Fitting a nanobody loop to an SCP2 domain

An oily surface bordered by charged residues poses a chemical problem: a binder has to cover the nonpolar side chains without stranding polar groups away from water. This site, on an SCP2 domain-containing protein from Actinomycetes, mixes aromatic rings, methionines and valines with acidic and basic neighbors. The structures and binding outcomes described here are all computational predictions rather than measurements.

The target sequence is: MQIPEFMSPDHVAQMNRLLADSVAVKKAAAAFGGTHSLTYRLDGAPSGVEYWTFEISPTGARFRLGPPATTPDATVSVDWTTMMRSARAEREGREVPAPDAQVSGDAAMMARLQEVVEIARTIATVDSRIPEV

The starting nanobody is: EVQVVESGGGLVQPGGSLRLSCAASGFYGGLRKSIIAWYRQAPGNQHERVAIITRRGSTSYPDSVKGRFTISRDNAKNTGYLQMNSLKSEDTAVYYCARKVRVGFYAVNLVYWGQGTQVTVSS

Here is the predicted structure of the unmutated complex.
């Protein structure tokens, strides 16, 4: 059985199926209210700049890949290599500080979104192959 | 909204001690999940991190202060502390507290800084 590459289209699709099927995620998203998004901008990727967006709406939550079509509520800018190392450390259970990120946009909204984000993290548990960097 | 306020700085003789405090407000439950770090900057120098404590209490120090400085936290008061002993003239600097809050699906830190507190070590 082949494990998807971390944050590849296949990885994201698998996570989105779990999110779409989750009553807990749908309930949290509906209770939060409105349509909101958080985008990661990762500099220094093999492809240049990578974008990962987490969206919520009254109907649920999902990820999107690629440059956001509309301005997200907040954008987190972080080095791609640093993020890969942090993701791997977390996978391996090592306590390594998360990367410091530059945040633009609505930082208060980003903090509020943690209510839905934390639920989504417990649901969208898909094993993936993280680049060694 | 979020405020980080340092206190406890001042003038002290070499060999003396000071205890700095880092109080935070304006976070809902997230302050208990913050990392607390202390940095210092003397005129003409870059920032130097002098202590860090994780949410679970693990600490780290650079060699320049190891054994002399101790970071601690009181999560009930949303306050961190830096105990500075055996102070030397080279410890003279503005000391800044940083609170780092983990956010996002793949965690990153939002970093909130205080305005700084002056520590001066002189005869």
């Amino acid at each position: 059985m082949q494990i998807p590459e971390f944050m590849s289209p296949d990885h994201v699709a698998q996570m989105n199926r779990l999110l779409a099927d989750s009553v807990a995620v749908k309930k949290a998203a509906a209770a939060f209210g409105g349509t909101h998004s958080l985008t990661y901008r990762l500099d220094g990727a093999p492809s240049g700049v990578e974008y990962w967006t987490f969206e919520i709406s009254p109907t649920g939550a999902r990820f999107r890949l690629g440059p956001p079509a509309t301005t997200p509520d907040a954008t987190v800018s972080v080095d791609w290599t640093t993020m890969m190392r942090s993701a791997r450390a977390e996978r391996e259970g090592r306590e390594v500080p998360a990367p410091d990120a530059q945040v633009s946009g609505d930082a208060a909204m980003m903090a509020r979104l943690q209510e839905v984000v934390e639920i989504a993290r417990t649901i969208a548990t898909v094993d993936s192959r993280i680049p060694e960097v | 909204e979020v405020q980080v306020v340092e206190s406890g700085g001042g003038l002290v003789q070499p060999g003396g001690s000071l205890r700095l405090s880092c109080a935070a407000s304006g976070f809902y439950g997230g302050l208990r999940k913050s990392i607390i770090a202390w940095y210092r900057q003397a005129p003409g120098n870059q920032h130097e991190r002098v202590a860090i404590i994780t949410r679970r209490g693990s600490t780290s120090y650079p060699d320049s202060v190891k054994g002399r400085f101790t970071i601690s936290r009181d999560n009930a008061k949303n306050t961190g502390y830096l105990q500075m002993n055996s102070l030397k003239s080279e410890d003279t600097a503005v000391y800044y507290c940083a609170r780092k809050v983990r956010v996002g699906f793949y965690a990153v830190n939002l970093v909130y800084w205080g305005q700084g507190t002056q520590v001066t070590v002189s005869s």

Numbering runs sequentially along each chain, without an antibody scheme. The starting design meets the target through CDR3, its third binding loop. Each variant is made from the best design so far and compared with it.

Arg102Tyr, in CDR3, ranks lower. The arginine sits near the target's Arg121, so removing its charge might seem helpful, but the variant has no reliable bound model, and the contacts leave the loss unexplained.

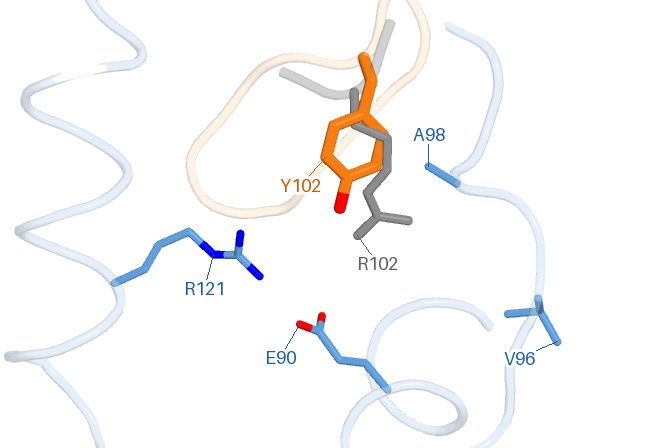
Arg102Tyr near target Glu90 and Arg121, with the old side chain gray, the new one orange and target residues blue. The close-ups each come from a single predicted structure, whose polar contacts are dashed; only those that persist from model to model count as bonds in the text.

Gly104Phe is disfavored by the calculation. The glycine backbone hydrogen-bonds to target Gln114, and with phenylalanine the loop cannot be placed with confidence. A ring may not fit here, or the loop may need glycine's unusual backbone freedom.

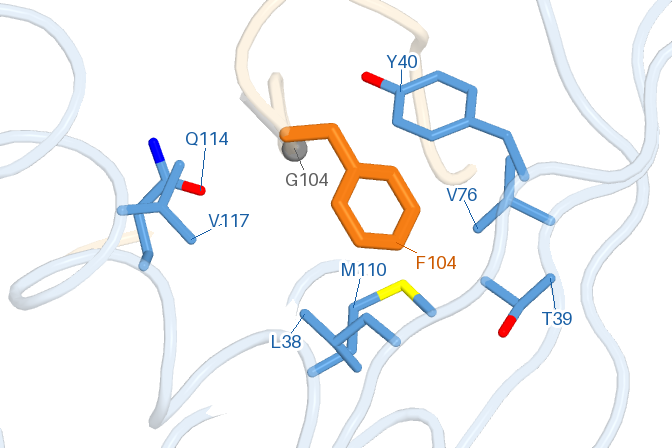
Gly104Phe among target Leu38, Tyr40 and Gln114.

Val103Gln+Phe105Leu+Tyr106Leu is predicted to be deleterious. Binder Val103 rests against target Met110, Phe105 against target Phe63 and Val117, and Tyr106 against target Phe6, Trp52 and Met83. Adding polarity and removing both rings plausibly spoils this nonpolar fit, though the new arrangement is uncertain and no single edit can be blamed.

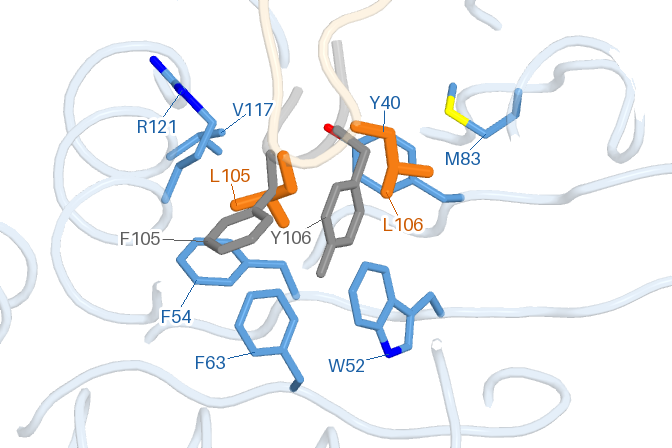
Phe105Leu and Tyr106Leu near target Tyr40, Trp52 and Phe63.

Ser58Arg, in CDR2, is predicted to be neutral and is not kept. Neither side chain makes lasting contact with the target. Binder Tyr28 picks up a contact with target Arg112, to no evident benefit.

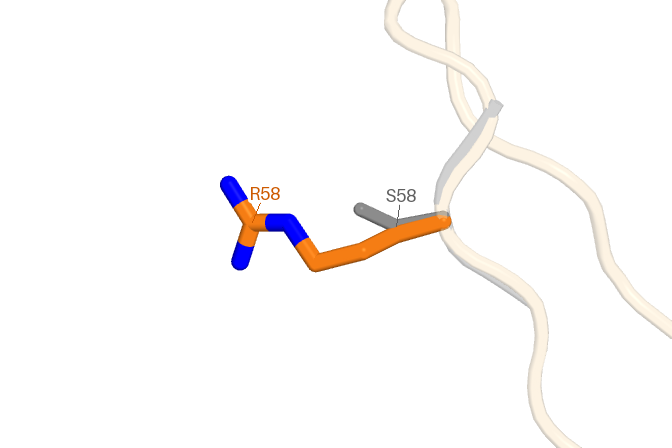
Ser58Arg, with the old binder laid onto the new pose and no target residue close enough to draw.

Gly104Phe+Tyr106Val+Asn109Tyr ranks lower. Besides replacing the glycine and an aromatic ring, it removes the asparagine side chain that hydrogen-bonds to target Asp100 and the backbone of Ala98. Any of these could matter, and no dependable complex emerges to separate them.

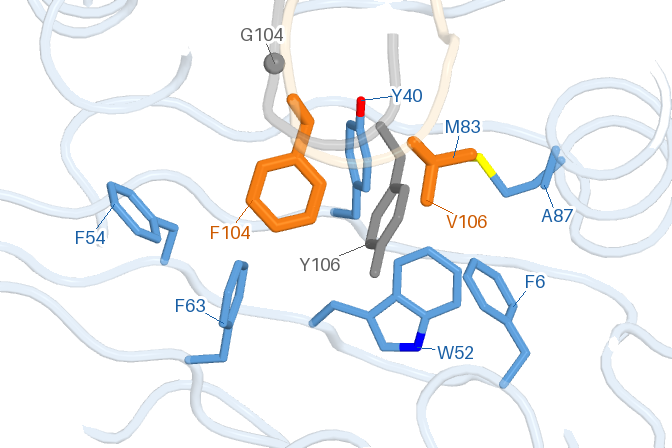
Tyr106Val and Gly104Phe with target Phe6, Tyr40 and Trp52.

Thr54Tyr leaves the ranking about the same, so threonine stays. Neither residue engages the target steadily from this CDR2 position.

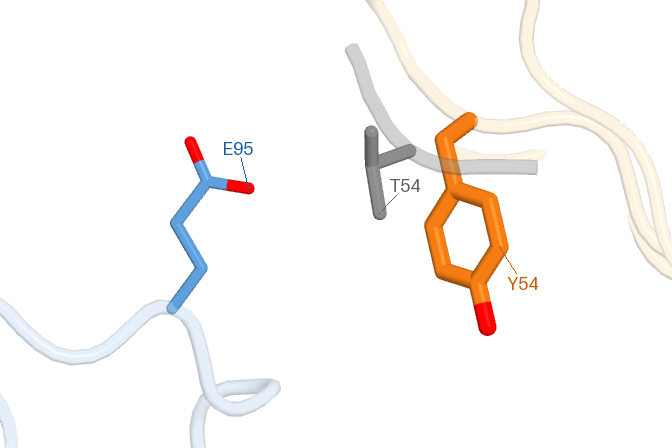
Thr54Tyr beside target Glu95.

Phe105Met is computed to be strongly unfavorable. The phenylalanine lies among target Met15, Phe63, Val117, Ala120 and Arg121, while the methionine variant finds no convincing placement. Both side chains are hydrophobic, which suggests that the ring's flat, rigid shape matters too.

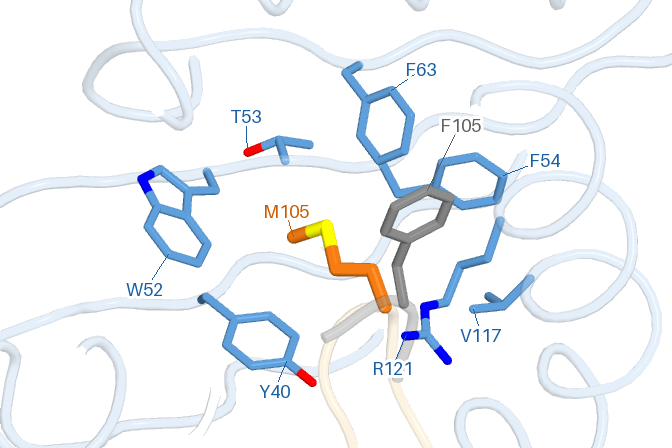
Phe105Met among target Phe63, Val117 and Arg121.

Gly104Leu+Asn109Met+Leu110Val ranks far lower. It adds bulk at the glycine, removes the asparagine's hydrogen-bonding amide and shortens a leucine that touches the target's Val103. The resulting geometry is unresolved, as is each edit's share of the loss.

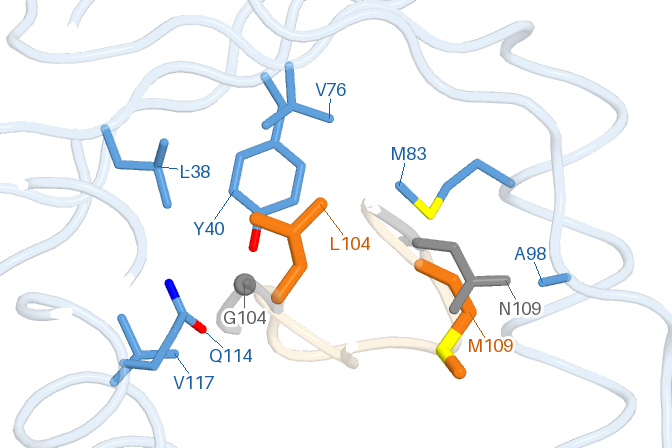
Gly104Leu and Asn109Met with target Tyr40, Ala98 and Gln114.

Ala107Asn+Leu110Lys+Val111Ala ranks higher and becomes the best design so far. Where alanine only grazes the target, Asn107 lies against target Glu90 and makes a backbone hydrogen bond to Ser86. Lys110 keeps the contact with target Val103, while binder Ala111 largely lets go of target Asp100. Other contacts shift: binder Val103 gains a backbone hydrogen bond to target Tyr40, and Phe105 leaves target Met15. A polar residue may suit the polar edge near position 107, but the gain belongs to the three edits together.

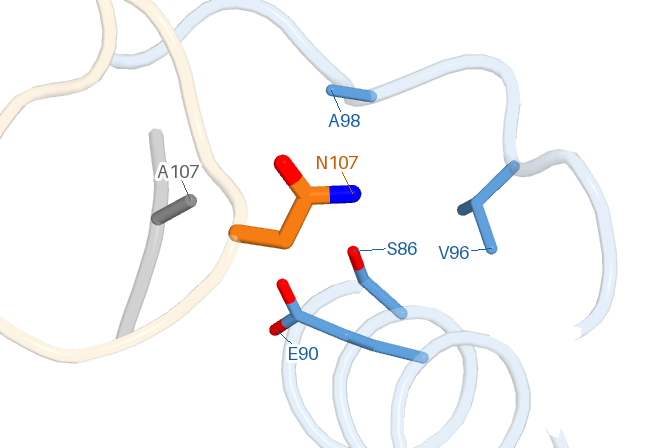
Ala107Asn beside target Ser86 and Glu90.

Tyr28Phe+Arg102Asn+Gly104Asp is strongly disfavored by the calculation. In the best design so far, Tyr28 of CDR1 touches target Ala108 and Ala111, and Arg102 forms a salt bridge with target Glu90. Losing that salt bridge could hurt, as could placing a charge at the glycine amid nonpolar neighbors, but the variant yields no trustworthy structure.

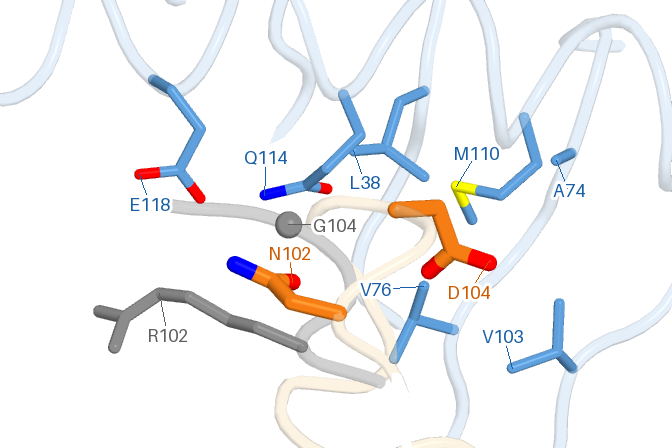
Arg102Asn and Gly104Asp laid onto the earlier design's pose, near target Val76, Gln114 and Glu118.

Val108Ile is computed to be favorable and is carried forward. Both side chains touch target Met83, Pro99 and Ala101, so the extra carbon probably fills the same nonpolar space more snugly. Binder Phe27 also gains contacts with target Ala107 and Ala108.

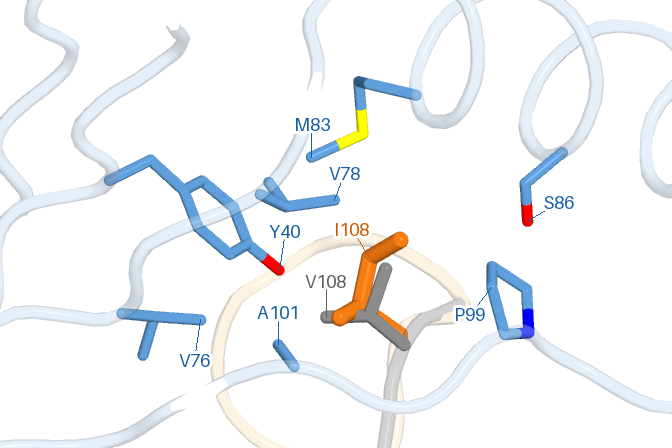
Val108Ile among target Met83, Pro99 and Ala101.

Lys33Ala, in CDR1, is predicted to be strongly deleterious. The lysine only brushes target Glu115, and alanine makes no steady contact. Elsewhere, binder Phe27 loses its new contacts and Tyr106 parts from target Met7. Charge attraction or support of the loops may be involved, since the direct contact hardly explains so large an effect.

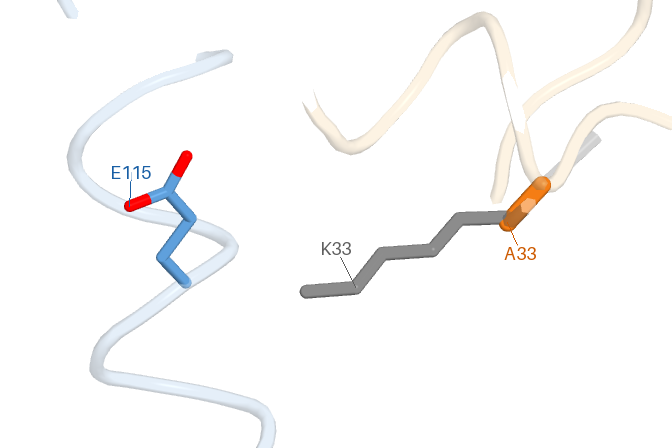
Lys33Ala beside target Glu115.

Gly104Phe+Ile108Val+Ala111Thr ranks far lower. It repeats an unfavorable glycine replacement, undoes the isoleucine beside target Met83 and alters a residue that scarcely reaches target Asp100. With no credible bound model, the threonine's part is unknown.

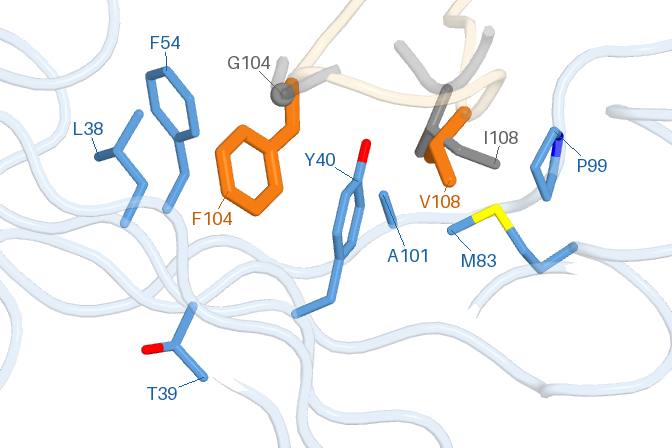
Gly104Phe and Ile108Val with target Tyr40, Met83 and Pro99.

Val103Met is strongly disfavored by the calculation. Methionine keeps valine's contacts with the target's Val76, Val103 and Met110, but its neighbors suffer. Binder Phe105 and Tyr106 lose backbone hydrogen bonds to target Arg121 and Tyr40, respectively, and Arg102 loses a salt bridge to target Glu118. The longer side chain may push the loop out of alignment.

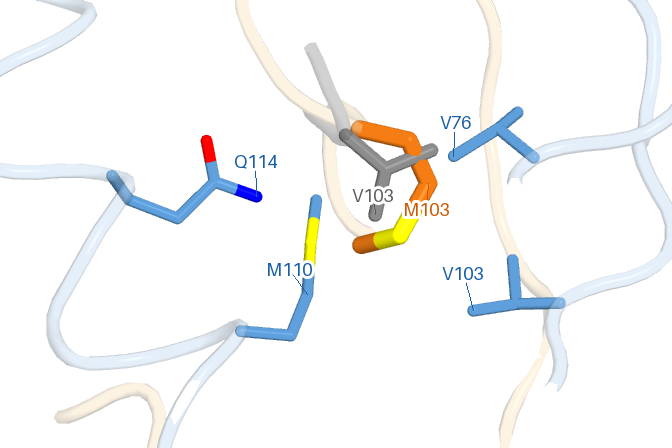
Val103Met among target Val76, Val103 and Met110.

Gly29Pro is predicted to be beneficial and joins the best design so far. The glycine has no lasting partner, whereas proline sits against Ala111, Gln114 and Glu115 on a target helix. Binder Phe27 trades target Ala107 and Ala108 for Glu115, Tyr28 reaches target Gln114, and Ile52 meets target Pro97. Proline adds surface and may also stiffen CDR1 in a useful shape.

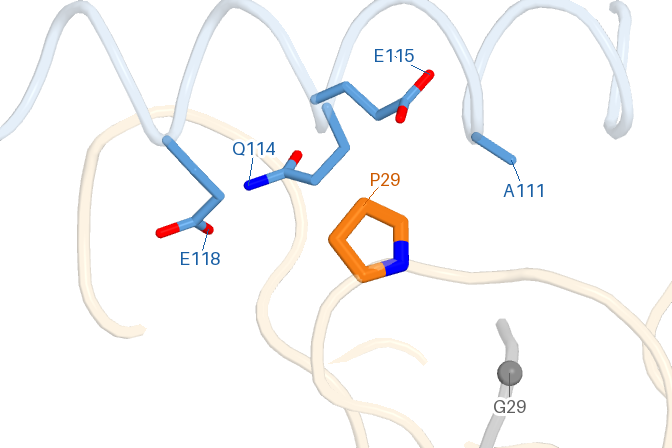
Gly29Pro near target Ala111, Gln114 and Glu115, with the old binder laid onto the new pose.

Thr54Pro is computed to be neutral and is not adopted. By now the threonine hydrogen-bonds to target Glu95. Proline still touches that residue, but the bond disappears, as does one from binder Ser58. Such bonds may be worth little where water can replace them.

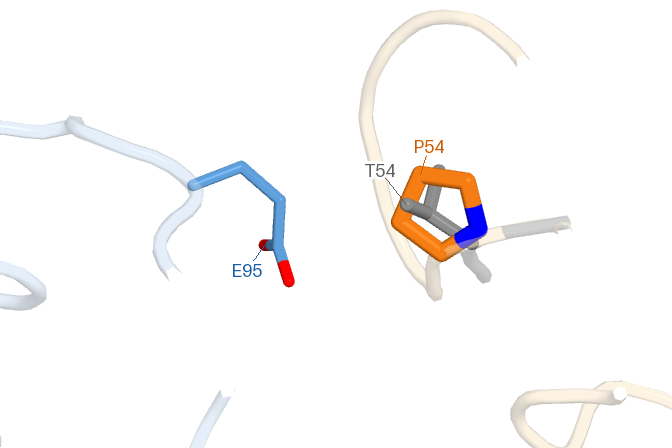
Thr54Pro beside target Glu95.

Phe105Gly ranks far lower. It deletes the side chain that meets target Phe63, Val117 and Ala120, and the complex is no longer well defined. As with methionine, the likely cause is the missing ring.

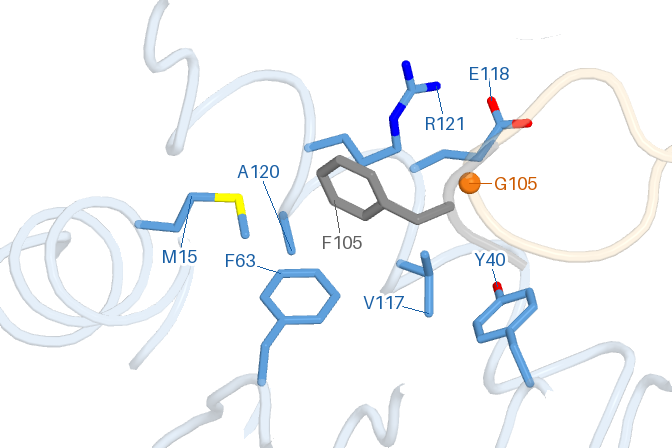
Phe105Gly among target Phe63, Val117, Ala120 and Arg121.

Tyr28Asn+Pro29Asn+Ile52Met is computed to be strongly unfavorable. Asn28 only skims target Ala111, Asn29 has no steady hold on the helix, and neighboring Phe27 loses its contacts there too. In CDR2, Met52 scarcely reaches target Pro97. Both loops lose packing, so the cost cannot be assigned to one edit.

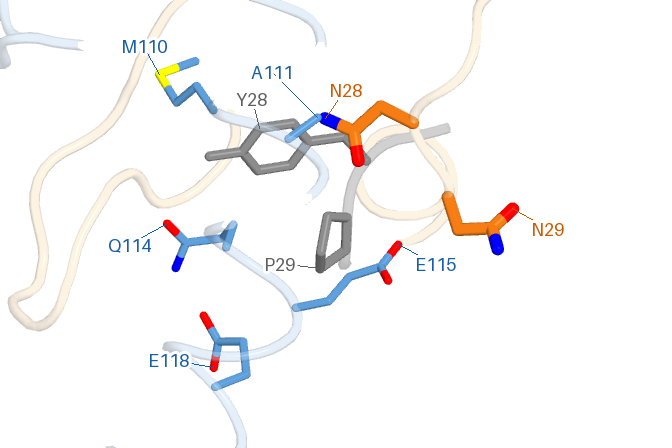
Tyr28Asn and Pro29Asn near target Ala111, Gln114 and Glu115.

The best design overall carries Gly29Pro+Ala107Asn+Val108Ile+Leu110Lys+Val111Ala. It ranks far higher than the start, and its interface is predicted with confidence.

Its sequence is: EVQVVESGGGLVQPGGSLRLSCAASGFYPGLRKSIIAWYRQAPGNQHERVAIITRRGSTSYPDSVKGRFTISRDNAKNTGYLQMNSLKSEDTAVYYCARKVRVGFYNINKAYWGQGTQVTVSS

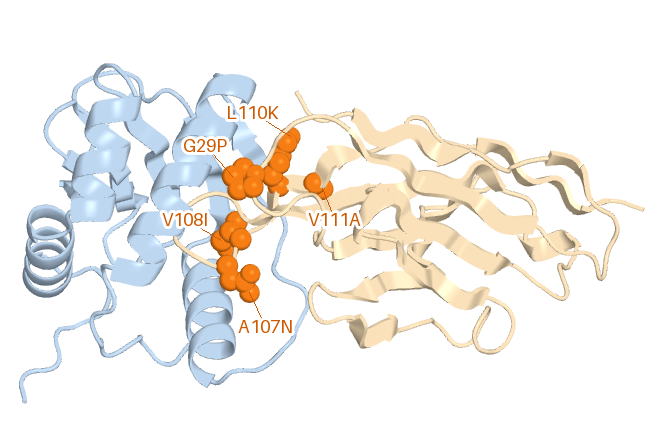
The final complex, with the target pale blue, the binder pale orange and side chains that differ from the start as orange spheres.

The predictions favor a binder whose CDR3 fits the target's nonpolar surface closely: compact valine at 103, glycine at 104, phenylalanine at 105 and isoleucine at 108. Binder Tyr106 adds a ring against target Phe6 and Trp52, though it is never edited alone. Backbone hydrogen bonds to target Tyr40, Gln114 and Arg121 accompany this packing. At the polar border, the favored binder keeps Arg102 and Asn107 beside target Glu90, and Asn109 along the target backbone from Ala98 to Ala101.

In CDR1, the predictions favor proline at 29, with the rings of Phe27 and Tyr28 against the target helix and Lys33 retained. CDR2 positions 54 and 58 seem indifferent to the edits tried. The changes to avoid are bulk at 104, loss of the ring at 105, a longer side chain at 103, and removal of the positive residues at 33 and 102.